Charged side chains are costly to bury without polar partners, while nonpolar ones favor close packing. This site on the YcgL domain-containing protein PputGB1_4120 from Pseudomonas putida posed both problems to an antibody Fv, mixing carboxylates and an arginine with prolines and aromatic rings across loops and helices. All structures were modelled, and every effect on binding is a prediction drawn from them.

Target: MKRICSIYKSPRKNEMYLYVLKADGLERVPEGLLPFFGTPMHAFDLVLSPERKLAREDITKVLENLDNQGYHLQMPPAEDEYIEHLPEELLRRNDPV

Starting Fv: VH: QVQLVQSGAEVKKPGASVKVSCKAFGYTFTDNLIHWVRQAPGQGLEWVGWISPKSGHTNYAQKFQGRVTMTRDTSISTAYMELSRLRSDDTAVYYCARGRRSSGSLLGLDYWGQGTMVTVSS VL: DIQMTQSPSSVSASVGDRVTIACRASQSVFMAVNWYQQRPGKAPQLLIYAADKLQSGVPSRFSGSGSGTDFTLTINSLQPEDFATYYCQQNFNYPVTFGGGTKLEIK

The predicted pose of the binder on its target:
């Protein structure tokens, strides 16, 4: 149930991330999504499992998207959610800015 | 010149399989995805899926999952689409088309093959 | 799946006219819409990508606009070679989907 994932940050929008399976890279990302996201900048790799907590994303949904389509797009937080979704582990490892 | 050249028309009976080829010219074959799109007579365009010639990875529309297999042979710059358990509503022109570069540059489906008519008749 | 609804399904126009074709996505696809021209008996050809970017070699009388759910292809000063069927396509999410097409006929 563990997945080795690569996480990319967007050069166009802060706090927008793409999750992909490391083995696949960006190949499964829809062609029209990439211009919106910009040239993906690799941030780090992460092992995901059903027990992992993510600050702003539902781990079950992320794993489901990775299994079914090979990518997961994390949109920037809405303003009313911004303060409450501090992604402790991901942000502390590497600051993408 | 970028060009995609497809194999010739096929006539098949229900239950058979068909394999259409698409040979690429004028660019590095492994740089771009190859998409397959079909068009039934008098109808619109329907996406079947894509293959990455670089990795061999595929992505199929759910409607075709289990009946379609896309492959490629990088030594001859050729992609293939095989559709099995054919039925009369699979009668269509099948196109291959070039998709995005593996490096992330996106141009839509910028070059198309001439199409391959597949007729399934009982 | 994201449905792409084109309107009108057909239009009659004269050489020199301006024609506008609409495409609506069932959910936001941002700018991820492409437009294709298909002449009878021929493969489609890319006209517009990323909603408003003109493909190389396409005449400037073609233009695209829109974002989110509503998109438009405009053809200024129709030429005889423009009488064809036009399709919109979204490629933001899988499966890739096309509009039903708009047939442009000479009056």
């Amino acid at each position: 149930m563990k997945r080795i994932c690569s996480i990319y940050k967007s050069p166009r929008k802060n706090e927008m991330y793409l999750y992909v399976l490391k083995a696949d890279g960006l190949e499964r990302v829809p062609e029209g999504l990439l211009p919106f996201f910009g040239t993906p900048m690799h941030a780090f790799d992460l092992v995901l499992s059903p027990e992992r907590k993510l600050a702003r994303e539902d781990i079950t949904k992320v794993l489901e998207n990775l299994d079914n389509q090979g990518y997961h797009l994390q949109m920037p937080p809405a303003e009313d959610e911004y303060i409450e979704h501090l992604p402790e582990e991901l942000l502390r490892r590497n600051d993408p800015v | 010149q970028v060009q995609l050249v497809q194999s010739g028309a096929e006539v098949k009976k229900p239950g058979a399989s068909v394999k259409v080829s698409c040979k690429a010219f004028g660019y590095t074959f492994t740089d771009n995805l190859i998409h397959w799109v079909r068009q039934a007579p008098g109808q619109g365009l329907e996406w079947v899926g894509w293959i990455s010639p670089k990795s061999g990875h595929t992505n199929y529309a759910q409607k075709f999952q289990g009946r379609v297999t896309m492959t490629r042979d990088t030594s001859i710059s050729t992609a293939y689409m095989e559709l099995s358990r054919l039925r009369s509503d699979d009668t269509a022109v099948y196109y291959c088309a070039r998709g995005r570069r593996s490096s992330g540059s996106l141009l839509g489906l910028d070059y198309w093959g001439q199409g391959t008519m597949v007729t399934v008749s009982s | 799946d994201i449905q792409m609804t084109q309107s009108p399904s057909s239009v009659s126009a004269s050489v020199g006219d301006r024609v506008t074709i609409a495409c609506r996505a069932s959910q936001s696809v941002f700018m991820a819409v492409n437009w294709y021209q298909q002449r009878p008996g021929k493969a489609p050809q890319l006209l517009i990508y990323a909603a408003d970017k003109l493909q190389s070699g396409v005449p400037s009388r073609f233009s695209g606009s829109g974002s989110g759910t509503d998109f438009t292809l405009t053809i200024n000063s129709l030429q005889p070679e423009d009488f064809a069927t036009y399709y919109c396509q979204q490629n933001f999410n899988y499966p890739v989907t096309f509009g039903g097409g708009t047939k442009l006929e000479i009056k």

Binder residues carry H: or L: for the heavy or light chain, target residues have no prefix, and numbering is sequential along each chain. Each variant was made from and compared with the baseline, the best design up to that point.

Variant L:F30L had lower predicted affinity than the baseline. In CDR-L1, the phenylalanine had rested against the helical residue F36. The leucine variant could not be placed reliably, so its contacts offered no explanation.

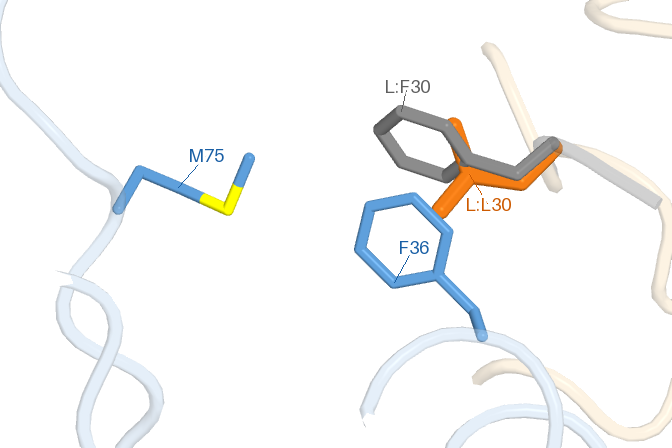
L:F30L near F36 and M75, with the old side chain gray, the new one orange and target residues blue. Throughout, dashed lines are the polar contacts of just the one model drawn; only those that persist from model to model count as bonds in the text.

The form carrying H:W50Y and H:K54R was predicted to grip the target far less tightly. In CDR-H2, H:W50 had lain against E27 and R28, whereas H:K54 only grazed E27. The tryptophan thus had more to lose, but no dependable pose emerged and the two effects were not separated.

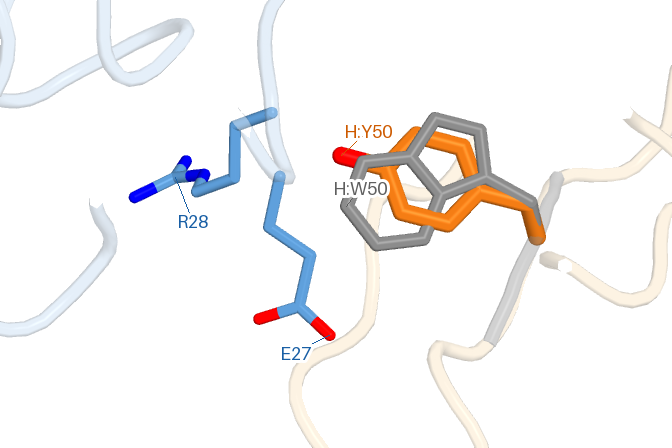
H:W50Y near E27 and R28, with the old binder superimposed on the new pose.

Introducing H:W50N with H:H57Y produced little shift in predicted binding. H:N50 gave up the packing on E27 and R28, while H:Y57, also in CDR-H2, covered both residues and hydrogen-bonded to D24 instead of E27. The pose shifted, and the new ring may have compensated for the missing indole. Neither substitution was kept.

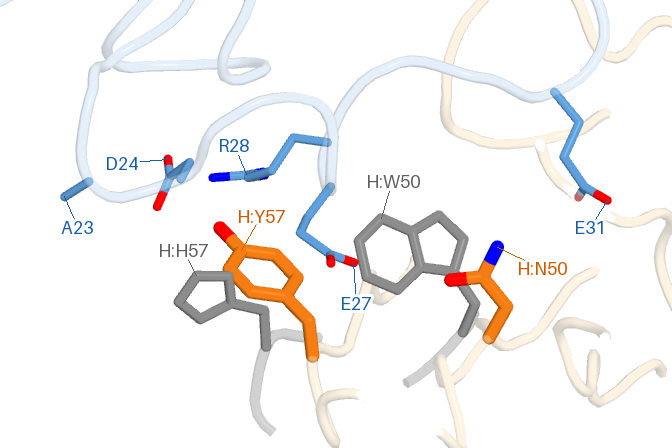
H:H57Y and H:W50N near D24, E27, R28 and E31.

The L:F30T variant's modelled engagement with the target remained about steady, and the baseline stood. Threonine still lay against F36, suggesting that this contact did not require an aromatic ring.

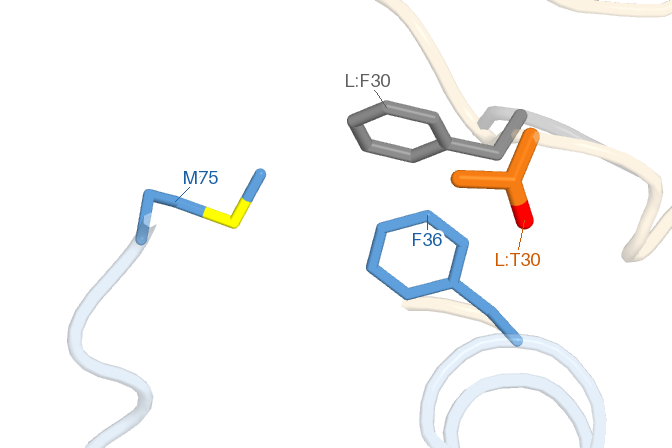
L:F30T near F36 and M75.

With L:F30V and L:N93E together, predicted affinity came out behind the baseline. The original residues had packed against F36 and, from CDR-L3, hydrogen-bonded to Y71. An added carboxylate may have suited this acidic site poorly, but the pose was uncertain and neither substitution was tested alone.

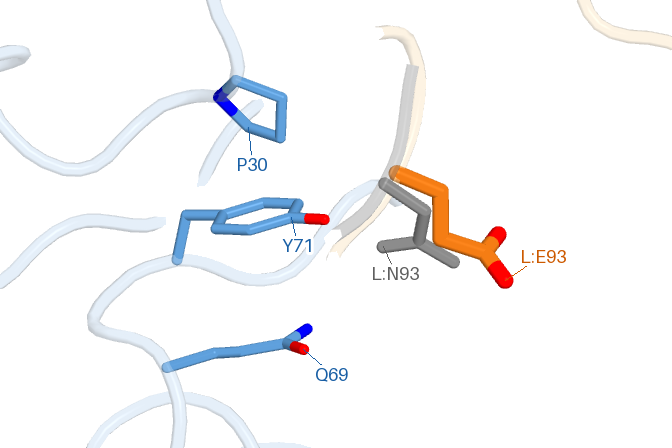
L:N93E near P30, Q69 and Y71.

For H:W50N with H:R100F, modelling indicated that binding was probably impaired. H:N50 again lost the packing on E27 and R28. In CDR-H3, H:F100 kept a main-chain hydrogen bond to E31 but lost arginine's bond to the E27 backbone. The pose moved, and H:S52 and H:H57 also lost their bonds to E27.

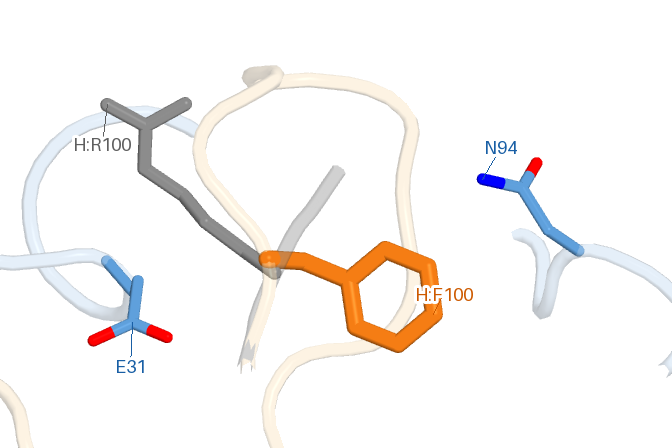
H:R100F near E31 and N94, with the old binder superimposed on the new pose.

Variant H:L33Y roughly matched the baseline in predicted affinity and was not retained. This CDR-H1 position exchanged packing on E31 for packing on E27 and a hydrogen bond to its backbone. Bonds lost by H:S52 and H:R100 may have offset the gain.

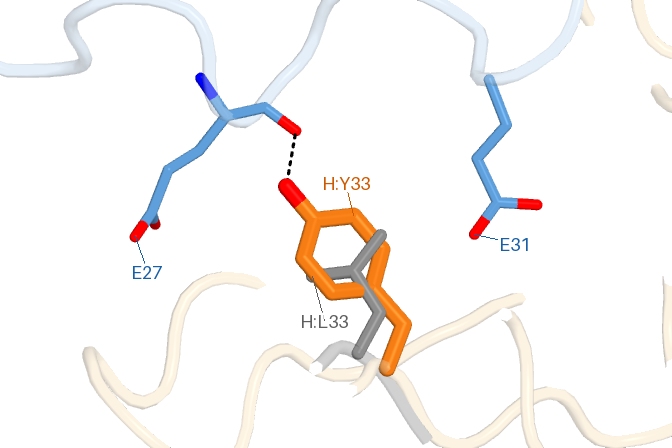
H:L33Y near E27 and E31.

The L:Y94M form was predicted to hold the target less tightly. The CDR-L3 tyrosine had contacted R28, P30 and Y71 and hydrogen-bonded to the R28 backbone. Methionine has neither ring nor hydroxyl, a plausible cause, although no reliable pose was available to confirm it.

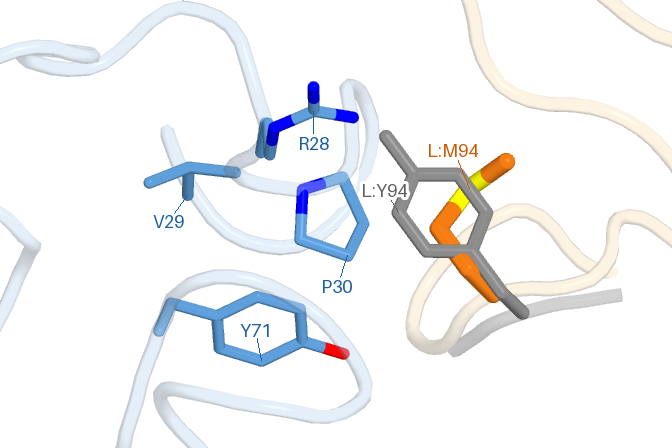
L:Y94M near R28, V29, P30 and Y71.

Introducing L:V96Y gave a large improvement in predicted binding. Valine at this CDR-L3 position had made no consistent target contact. Tyrosine packed against P30 and E31 and hydrogen-bonded to both the backbone and the side chain of E31. Its longer reach apparently bridged a gap while giving the carboxylate a polar partner. This variant became the baseline.

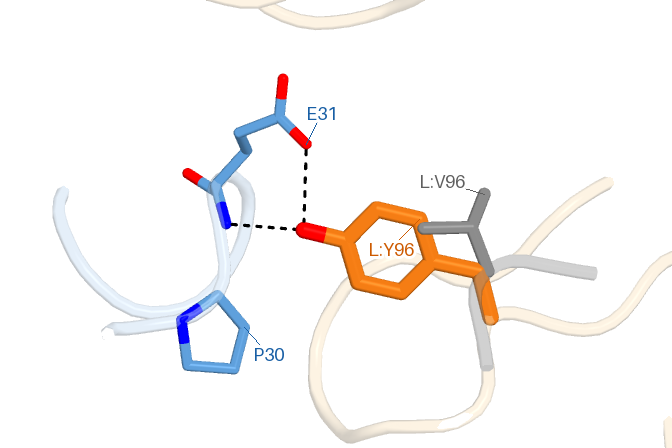
L:V96Y near P30 and E31.

The H:R100Y variant's computed engagement stayed about level, and arginine was retained. Tyrosine preserved the packing and main-chain hydrogen bond with E31, lost the bond to the E27 backbone and added contact with L34, seemingly an even trade.

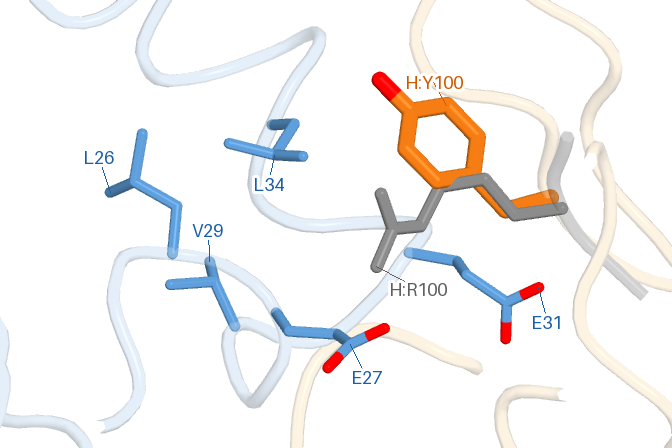
H:R100Y near E27, E31 and L34.

The predicted affinity of L:F30L, now combined with L:Y96, fell behind the baseline. Leucine still reached F36, but L:F92 lost its contact there and H:L33 lost its contact with E31, while new hydrogen bonds formed elsewhere. Because threonine had been tolerated, leucine's shape seemed a likelier cause than loss of the ring.

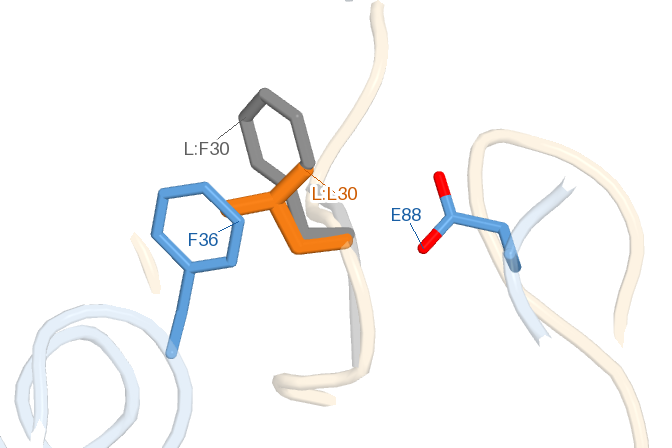
L:F30L with F36 and E88, with the old binder superimposed on the new pose.

Modelling of H:W50Y alone indicated severely impaired binding. Where tryptophan had packed against E27 and R28, tyrosine only brushed R28, and the hydrogen bonds from H:H57 to E27 and from the H:T58 backbone to R28 disappeared. The broad indole probably supported these neighboring contacts in a way that the smaller ring could not.

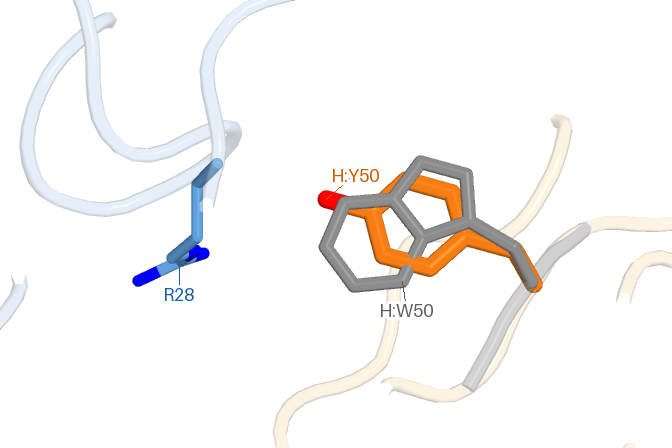
H:W50Y near R28, with the old binder superimposed on the new pose.

Variant H:L107M had about the same predicted affinity as the baseline and was set aside. Both side chains met P35 from CDR-H3, consistent with a nonpolar contact that accepted either shape.

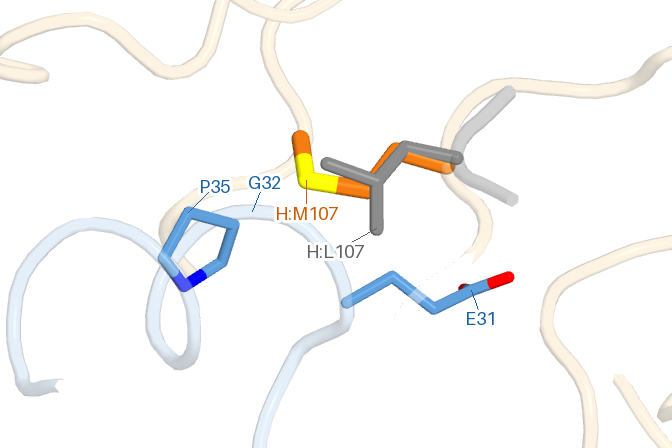
H:L107M near E31, G32 and P35.

The form combining H:H57N and L:N91Y was predicted to grip more tightly. H:N57 kept histidine's hydrogen bond to E27 and its contact with R28, and replaced packing on D24 with a hydrogen bond. In CDR-L3, L:Y91 preserved the backbone-to-backbone bond with G32 and added packing against E31 and G32. Either substitution or both could have been responsible, and the pair entered the baseline.

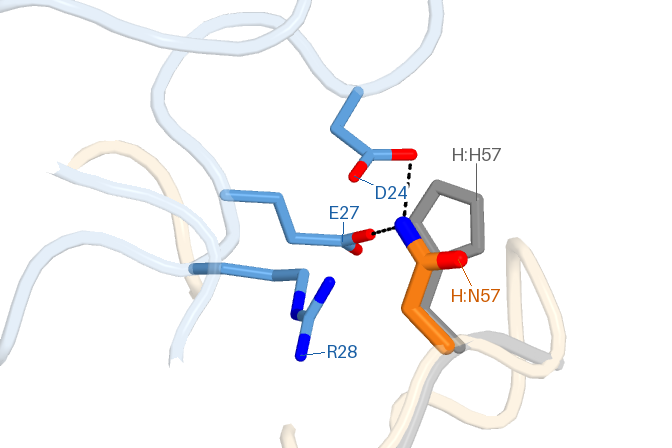
H:H57N near D24, E27 and R28, with the old binder superimposed on the new pose.

Introducing L:N93Q improved predicted binding, and the substitution was kept. Asparagine had hydrogen-bonded to Y71, whereas the longer glutamine only skimmed P30 and Y71. These contacts did not explain the gain.

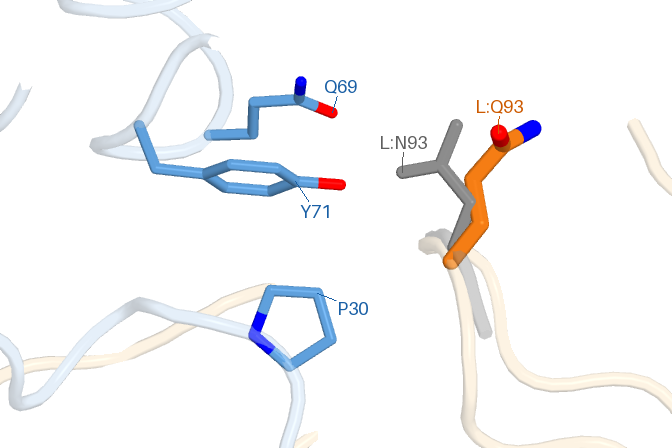
L:N93Q near P30, Q69 and Y71.

The best design overall combined H:H57N, L:N91Y, L:N93Q and L:V96Y. Its predicted binding was far better than that of the starting Fv, and its interface was modelled with confidence.

Final Fv: VH: QVQLVQSGAEVKKPGASVKVSCKAFGYTFTDNLIHWVRQAPGQGLEWVGWISPKSGNTNYAQKFQGRVTMTRDTSISTAYMELSRLRSDDTAVYYCARGRRSSGSLLGLDYWGQGTMVTVSS VL: DIQMTQSPSSVSASVGDRVTIACRASQSVFMAVNWYQQRPGKAPQLLIYAADKLQSGVPSRFSGSGSGTDFTLTINSLQPEDFATYYCQQYFQYPYTFGGGTKLEIK

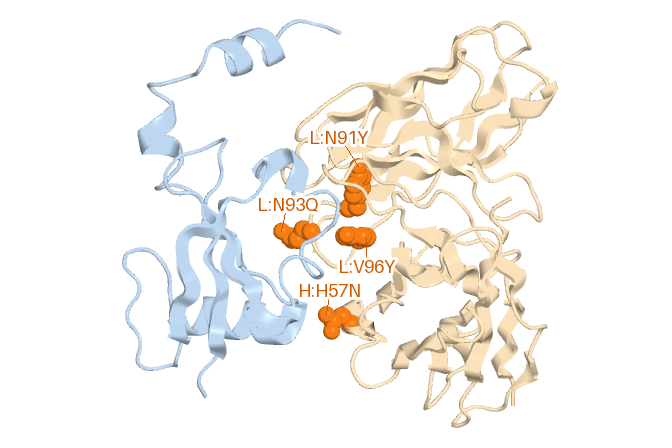
The whole final complex, with the target pale blue, the binder pale orange and side chains that differ from the start as orange spheres.

The predictions favored a binder that met the target loop from E27 to L33 with both aromatic packing and hydrogen bonds. The clearest case was L:Y96, which covered P30 and E31 and joined H:H35 in bonding to E31. Nearby, L:Y94 engaged R28, P30 and Y71, and L:Y91 lay against E31 and G32. On the heavy chain, the preferred arrangement placed a broad ring, H:W50, against R28, with small polar side chains at the charged groups: H:S52 and H:S55 at E27, H:N57 at D24 and E27, and H:N59 at R28. The support for H:N57 and L:Y91 applied only to the pair. L:F30 and L:F92 covered the nonpolar patch of L33, P35 and F36, and glutamine was preferred at L:93 for no evident structural reason.

The predictions argued against tyrosine at H:50, methionine at L:94 and leucine at L:30. Asparagine at H:50 was tolerated alongside H:Y57 but probably not alongside H:F100, and L:V30 with L:E93 was disfavored as a pair. Threonine at L:30, tyrosine at H:33 or H:100, and methionine at H:107 were each accepted with little predicted change.